The target, a DUF488 domain-containing protein from Hyphomicrobiales: MRCPMALFTIGYEGSDVEDFVSVLKAAKVELLVDVRDLPLSRKPGFSKNSLRSHLESSAIDYLHTKVLGDPKEGRLAARSGDRQRFERIFRSHVANEAAKKTIRELALQAETKNICLMCFERDHKDCHRSIVCEEMLKIKNISVKNLGVPKGFCLKAA

The starting design, an 87-residue minibinder: QNEEDYELMYRIADHPKYGEYFIEVLEEAAWRFGMYKLFLELKEKLGGKELVKEVFRRFKKSLSPKDFSDFLRILLEYAKNLEEEEQ

This is the structural model for those sequences.
């Protein structure tokens, strides 16, 4: 009997890429799904190409899903502190057919892979990734684990 | 060879398919570097490569050398990605 798979989430706020990847390795994540609308960062290692390279060096697959990203209007609402407006915008955004199709595909993959949804915010409740997670759970009954990145984790895991 | 890197970004900014995406990336980078208000003022007046040139000129004066270098690195990375997809 196959053990139930877990759906992970992670945010990279306040972490470096070595600690971030080490946490994913320790959790046995097989696919990192980047749900940033624009996969760029001032923090070294977290822009799309650099992040993919670090992950692939650790045998973790990388997928950027722009369609599950928080659109510009949602990002502006969140940045202004308007949580209700952000949630309305993002929930409407992921109700479109392209987003629904992507969510169904990810939910199906999660039955056989440890998948992790990734964006910036440390607390998953501050990020649209929690809403993506909710939508996946409507399709498949999956255990959810919200990961954090302790400072210096890569040194301890060595 | 910095000249070639700048010319690539200017060419991408005027690209009929990728230009709008590159400007959106530029806007997000401007926000992350604390330059959003200035970016919006410039975007109101300019577009395409002319916007990119003026953003680089103004941001170089306002950002530390390290921050400006990081800003350029991010944008160049995305310009190179878009150039590769064109092939």
């Amino acid at each position: 009997m196959r053990c139930p798979m877990a759906l992970f989430t992670i945010g990279y706020e306040g972490s470096d890429v070595e600690d971030f990847v080490s946490v994913l390795k320790a959790a046995k994540v097989e696919l990192l799904v980047d749900v940033r609308d624009l996969p760029l960062s001032r923090k070294p290692g977290f822009s799309k190409n650099s992040l993919r390279s670090h992950l692939e060096s650790s045998a973790i697959d990388y997928l950027h899903t722009k369609v599950l990203g928080d659109p510009k209007e949602g990002r502006l609402a969140a940045r202004s502190g308007d949580r209700q407006r952000f949630e309305r915008i993002f929930r409407s955004h992921v109700a479109n057919e392209a987003a629904k199709k992507t969510i169904r595909e990810l939910a199906l993959q999660a039955e056989t892979k440890n998948i992790c949804l990734m964006c910036f915010e440390r607390d998953h409740k501050d990020c649209h990734r929690s809403i993506v997670c909710e939508e996946m759970l409507k399709i498949k009954n999956i255990s959810v684990k919200n990961l954090g990145v302790p400072k210096g984790f890569c040194l301890k895991a060595a | 060879q910095n000249e070639e890197d700048y010319e690539l970004m200017y060419r991408i900014a005027d690209h009929p398919k990728y230009g709008e995406y590159f400007i959106e990336v530029l806007e997000e980078a401007a926000w992350r570097f604390g330059m959003y208000k200035l970016f919006l003022e410039l975007k109101e007046k300019l577009g395409g490569k002319e916007l990119v040139k003026e953003v680089f000129r103004r941001f170089k004066k306002s950002l530390s050398p390290k921050d400006f270098s990081d800003f350029l690195r991010i944008l160049l990375e995305y310009a190179k990605n878009l150039e590769e997809e064109e092939q």

The site centred on a target loop running from Asp37 to Arg42, with nonpolar Leu38, Pro39 and Leu40 in its middle. Around it, the target presented Asn49 and a largely basic surface that included Lys48, Lys66, Lys72, Arg75 and Arg79. The binder met this site mainly through helices 2 and 5.

All structures and outcomes here were computed rather than measured, so every verdict on binding is a prediction. Each candidate made one substitution in the best design so far, called the reference, and was compared with it.

## Candidate 1: p.Tyr78Met

Tyr78, on binder helix 5, lay against target Pro39, Leu40 and Lys48 and hydrogen-bonded to the backbone of the first two. Methionine in its place was predicted to be advantageous and joined the reference. Met78 touched only Pro39, so the contacts did not explain the gain. A slender, flexible nonpolar chain may simply have fitted more easily.

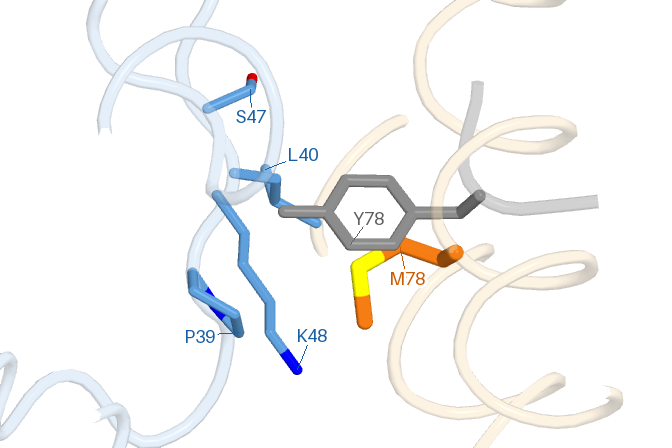
The p.Tyr78Met substitution, with the old side chain in gray, the new one in orange and target Pro39, Leu40, Ser47 and Lys48 in blue. Here and below, any dashes link polar atoms that lie close in one sampled model; the discussion ignores those that don't recur across predictions.

## Candidate 2: p.Glu28Leu

From helix 2, binder Glu28 formed salt bridges with target Arg75 and Arg79 and rested on Leu38. Leucine was predicted to be severely damaging, and the reference stood. No reliable pose emerged, probably because a neutral side chain could not pair with the arginines.

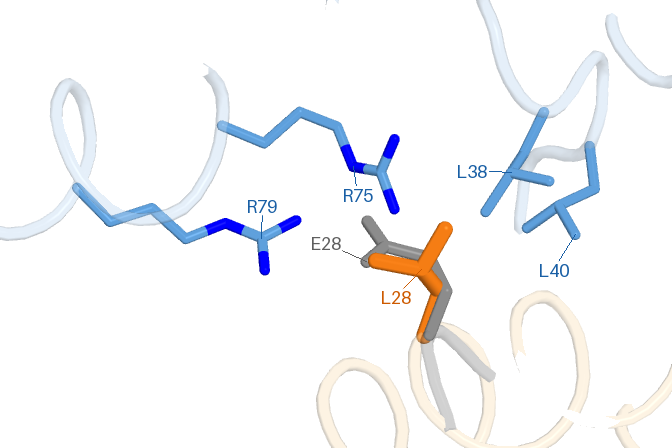
The p.Glu28Leu variant laid onto the earlier design's pose, beside target Leu38, Leu40, Arg75 and Arg79.

## Candidate 3: p.Tyr21Met

The ring of Tyr21, also on binder helix 2, leaned on target Leu38 and Lys66. The change to methionine was predicted to be advantageous and was carried forward. Met21 only grazed those two residues, which left the benefit without a clear explanation in the contacts.

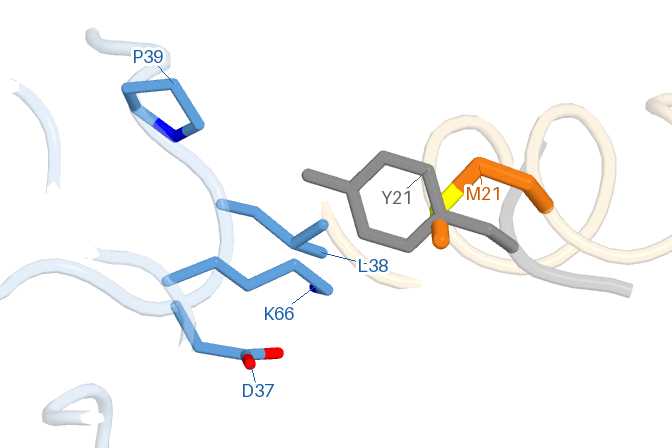
A close-up of p.Tyr21Met with target Asp37, Leu38, Pro39 and Lys66.

## Candidate 4: p.Glu77Asn

Glu77 on binder helix 5 sat against target Asn49 and hydrogen-bonded to its backbone. Predicted to be highly damaging, asparagine was not kept. The binder could no longer be placed with confidence. Shorter and uncharged, asparagine may have been unable to maintain that backbone bond.

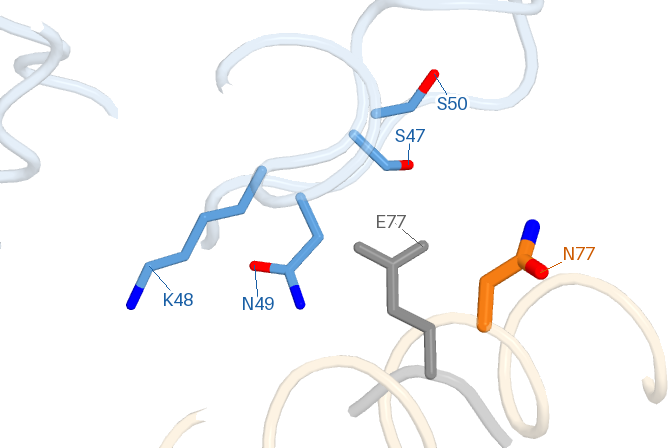
Target Ser47, Lys48, Asn49 and Ser50 around p.Glu77Asn.

## Candidate 5: p.Arg32Gln

Binder Arg32, on helix 2, touched target Leu40 and Arg42 and bonded to Arg42 through its own backbone. It also lay near the positive charge of target Arg79. Glutamine was predicted to be strongly advantageous, and this candidate became the reference.

Gln32 kept the backbone bond and added side-chain hydrogen bonds to the main chain of Leu40 and Arg42. Elsewhere, binder Val25 regained a contact with Leu40 lost in candidate 3, while binder Glu24 lost a salt bridge to target Arg75. The gain probably came from both relieving repulsion and gripping the loop's backbone.

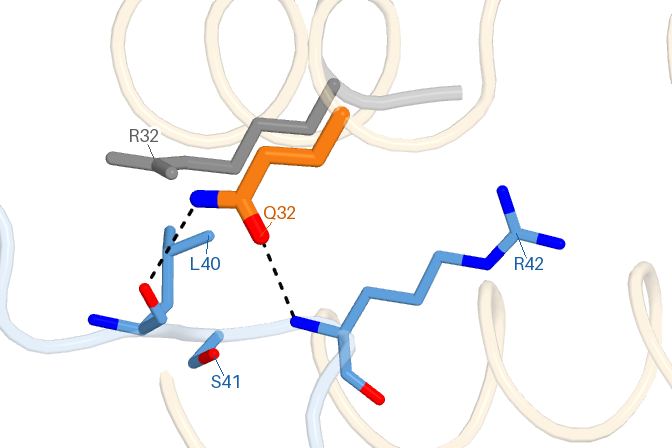
A close-up of p.Arg32Gln with target Leu40, Ser41 and Arg42.

## Candidate 6: p.Phe33Ile

Next along binder helix 2, Phe33 lay against target Arg42. Isoleucine here was predicted to be very damaging and was dropped. Ile33 still touched Arg42, and binder Ile74 even gained contacts with target Ser41 and Arg42. The kind of contact may have mattered, since an aromatic face can attract arginine's charged group in a way that an aliphatic chain cannot.

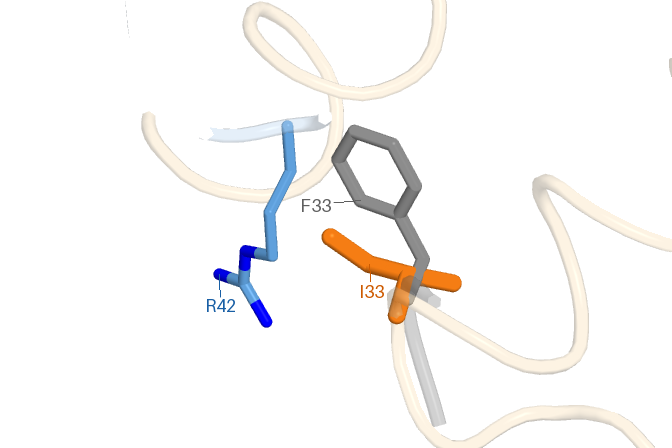
The p.Phe33Ile substitution beside target Arg42.

## Candidate 7: p.Ala29Asn

Ala29 on binder helix 2 only brushed target Leu40. The substitution was predicted to be severely damaging, so alanine stayed. There was no dependable pose to inspect, but a larger, polar group may have found too little room beside the nonpolar leucine.

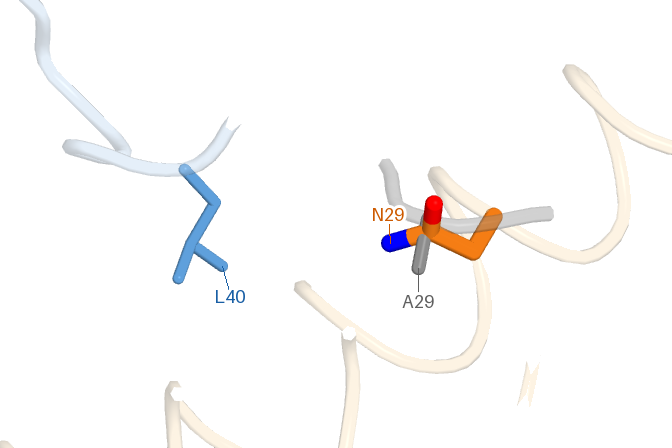
A close-up of p.Ala29Asn with target Leu40.

## Candidate 8: p.Val25Ala

One helical turn earlier, binder Val25 rested on target Leu40. Trimming it to alanine was predicted to be tolerated, with no real change, and the reference kept valine. Ala25 just skimmed target Leu38 and Leu40. Binder Met78 lost its contact with Leu40, while binder Glu77 gained a hydrogen bond to the backbone of target Lys48, which perhaps offset the looser packing.

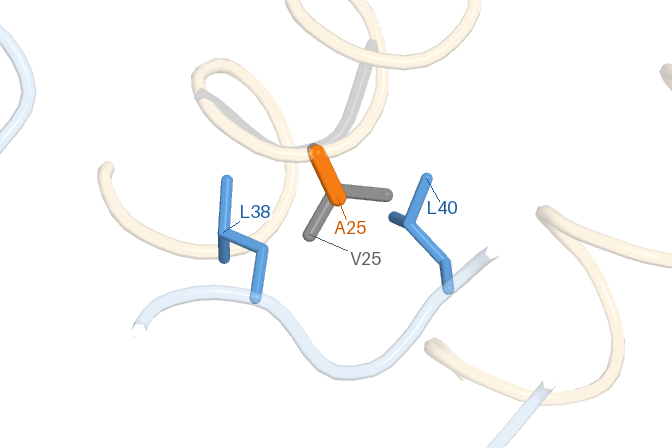
Target Leu38 and Leu40 next to p.Val25Ala.

## Candidate 9: p.Phe33Trp

This candidate enlarged the ring of binder Phe33, which lay on target Arg42. Tryptophan was predicted to be tolerated, about level with the reference, and was not adopted. Trp33 kept the contact, although binder Gln32 lost the bond from its own backbone to Arg42. Either aromatic face seemed able to accommodate the arginine.

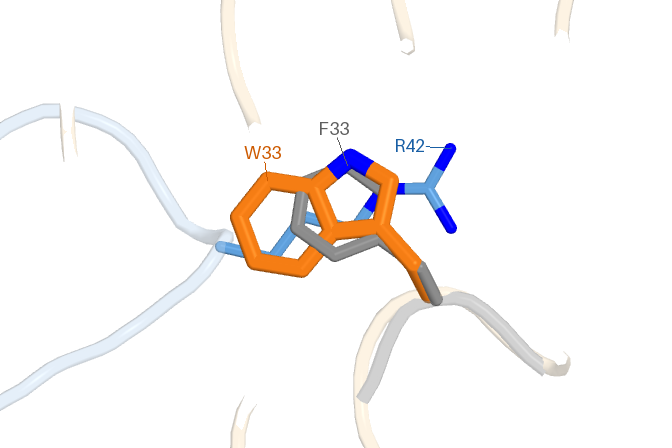
A close-up of p.Phe33Trp with target Arg42.

## Candidate 10: p.Phe33Asp

Here a negative charge replaced binder Phe33 where it met the positive target Arg42. The exchange was predicted to be highly damaging, and phenylalanine remained. No trustworthy pose was found. Opposite charge on a short side chain apparently could not make up for the loss of a broad ring.

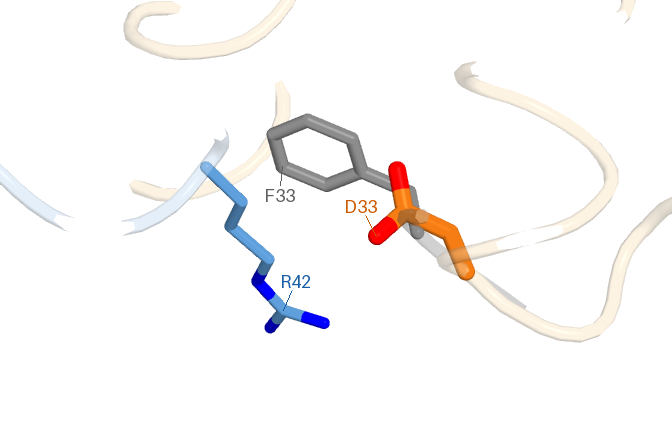
The p.Phe33Asp variant laid onto the earlier design's pose, with target Arg42.

## Candidate 11: p.Met78Arg

In the current reference, Met78 on binder helix 5 nestled against target Leu40. Arginine was predicted to be strongly damaging and went no further. Arg78 made no lasting contact with the target. Among other shifts, binder Met21 left target Lys66, binder Asn81 lost its bond to target Asn49, and binder Glu77 moved its bond from the backbone of Asn49 to the side chain. A positive charge probably suited neither the nonpolar patch nor its basic surroundings.

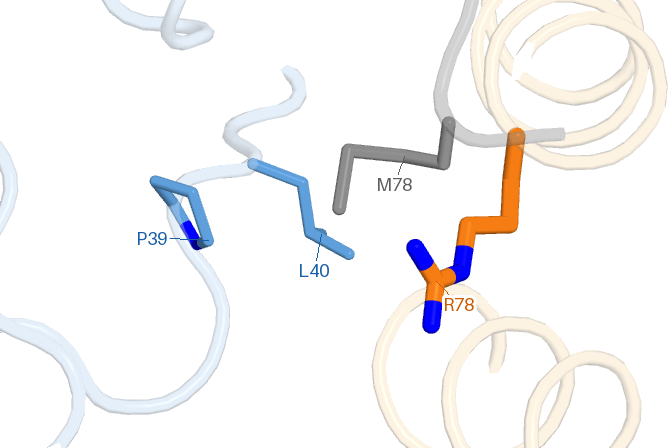
The p.Met78Arg substitution near target Pro39 and Leu40.

## Candidate 12: p.Phe33Arg

Binder Phe33, the partner of target Arg42, was next changed to an arginine itself. This was predicted to be severely damaging, leaving the reference unchanged. The complex had no convincing pose, plausibly because the ring was gone and two positive charges now faced each other.

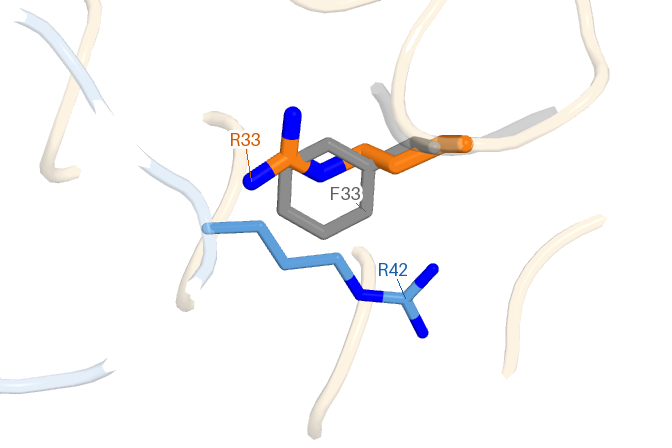
The p.Phe33Arg variant laid onto the earlier design's pose, beside target Arg42.

## Candidate 13: p.Met78Leu

Leucine, nonpolar and similar in size, replaced binder Met78 at its contact with target Leu40. It was predicted to be very damaging, so methionine was retained. Leu78 found no stable contact, and binder Met21 again left target Lys66. New contacts, including those of binder Glu24 with target Leu38 and Arg75, did not compensate. Branched leucine may have lacked methionine's reach and flexibility.

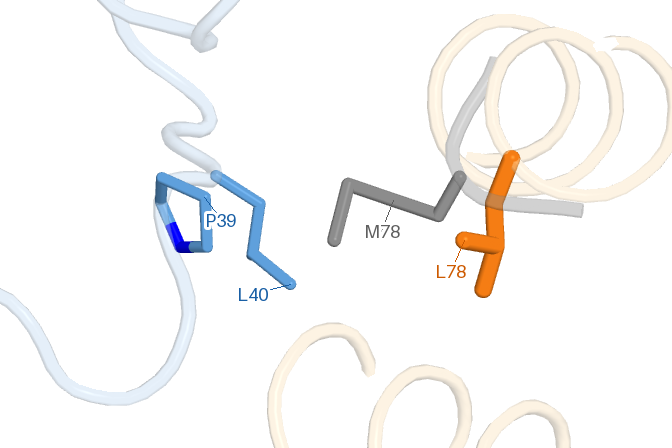
A close-up of p.Met78Leu with target Pro39 and Leu40.

## Candidate 14: p.Trp31Tyr

Trp31 on binder helix 2 lay against target Arg79. Tyrosine was predicted to be tolerated, making little difference, and the reference kept tryptophan. Tyr31 held the same contact, suggesting that a smaller aromatic ring was enough.

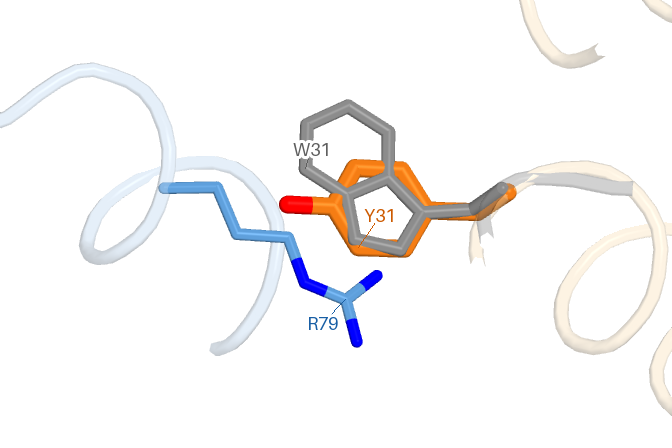
Target Arg79 alongside p.Trp31Tyr.

## Candidate 15: p.Gln32His

The side chain of binder Gln32 hydrogen-bonded to the backbone of target Leu40 and Arg42. Histidine was predicted to be damaging and was set aside. His32 touched both residues and kept its own backbone bond to Arg42, but the side-chain bonds disappeared. Binder Val25 and Met78 also lost contact with Leu40, although binder Glu24 regained its bridge to target Arg75. The rigid ring probably could not place its polar atoms as glutamine did.

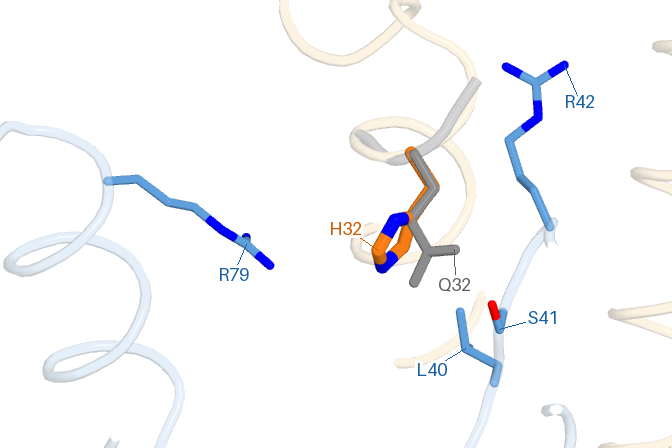
A close-up of p.Gln32His with target Leu40, Ser41, Arg42 and Arg79.

## The resulting design

The best design was candidate 5: QNEEDYELMYRIADHPKYGEMFIEVLEEAAWQFGMYKLFLELKEKLGGKELVKEVFRRFKKSLSPKDFSDFLRILLEMAKNLEEEEQ

It carried p.Tyr21Met/p.Arg32Gln/p.Tyr78Met, a combination predicted to be strongly advantageous over the start, and its interface was modelled with confidence.

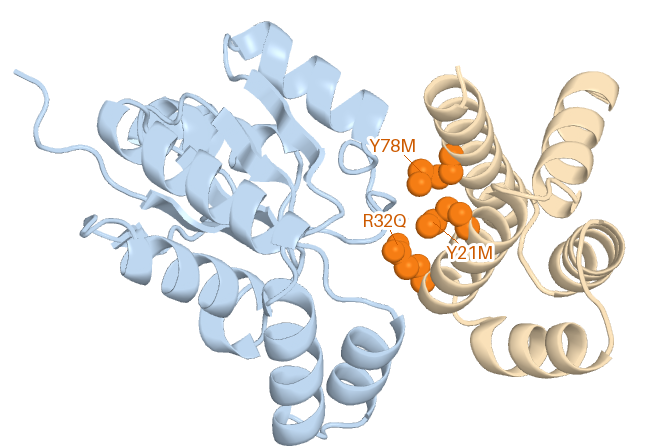
The whole final complex, with the target in pale blue, the binder in pale orange and the side chains that differ from the start as orange spheres.

## What this target wants

At the target's central loop, the predictions favored a neutral, flexible hydrogen-bonding residue at binder position 32, where glutamine outdid arginine and histidine. Around target Leu40, they favored a small alanine at binder position 29 and methionine at 78, while 25 accepted valine or alanine. Methionine also beat tyrosine at binder position 21, near target Lys66.

The target's arginines were best met in two ways. Binder Glu28 supplied an opposite charge for Arg75 and Arg79, while aromatic rings at binder positions 31 and 33 lay against Arg79 and Arg42, with some freedom in ring size. Glutamate was also preferred at binder position 77, where it reached the backbone of target Asn49.

The predictions argued against positive charge at binder positions 32, 33 or 78, a non-aromatic residue at 33, a larger polar one at 29, leucine at 78, and giving up the glutamate at 28 or 77.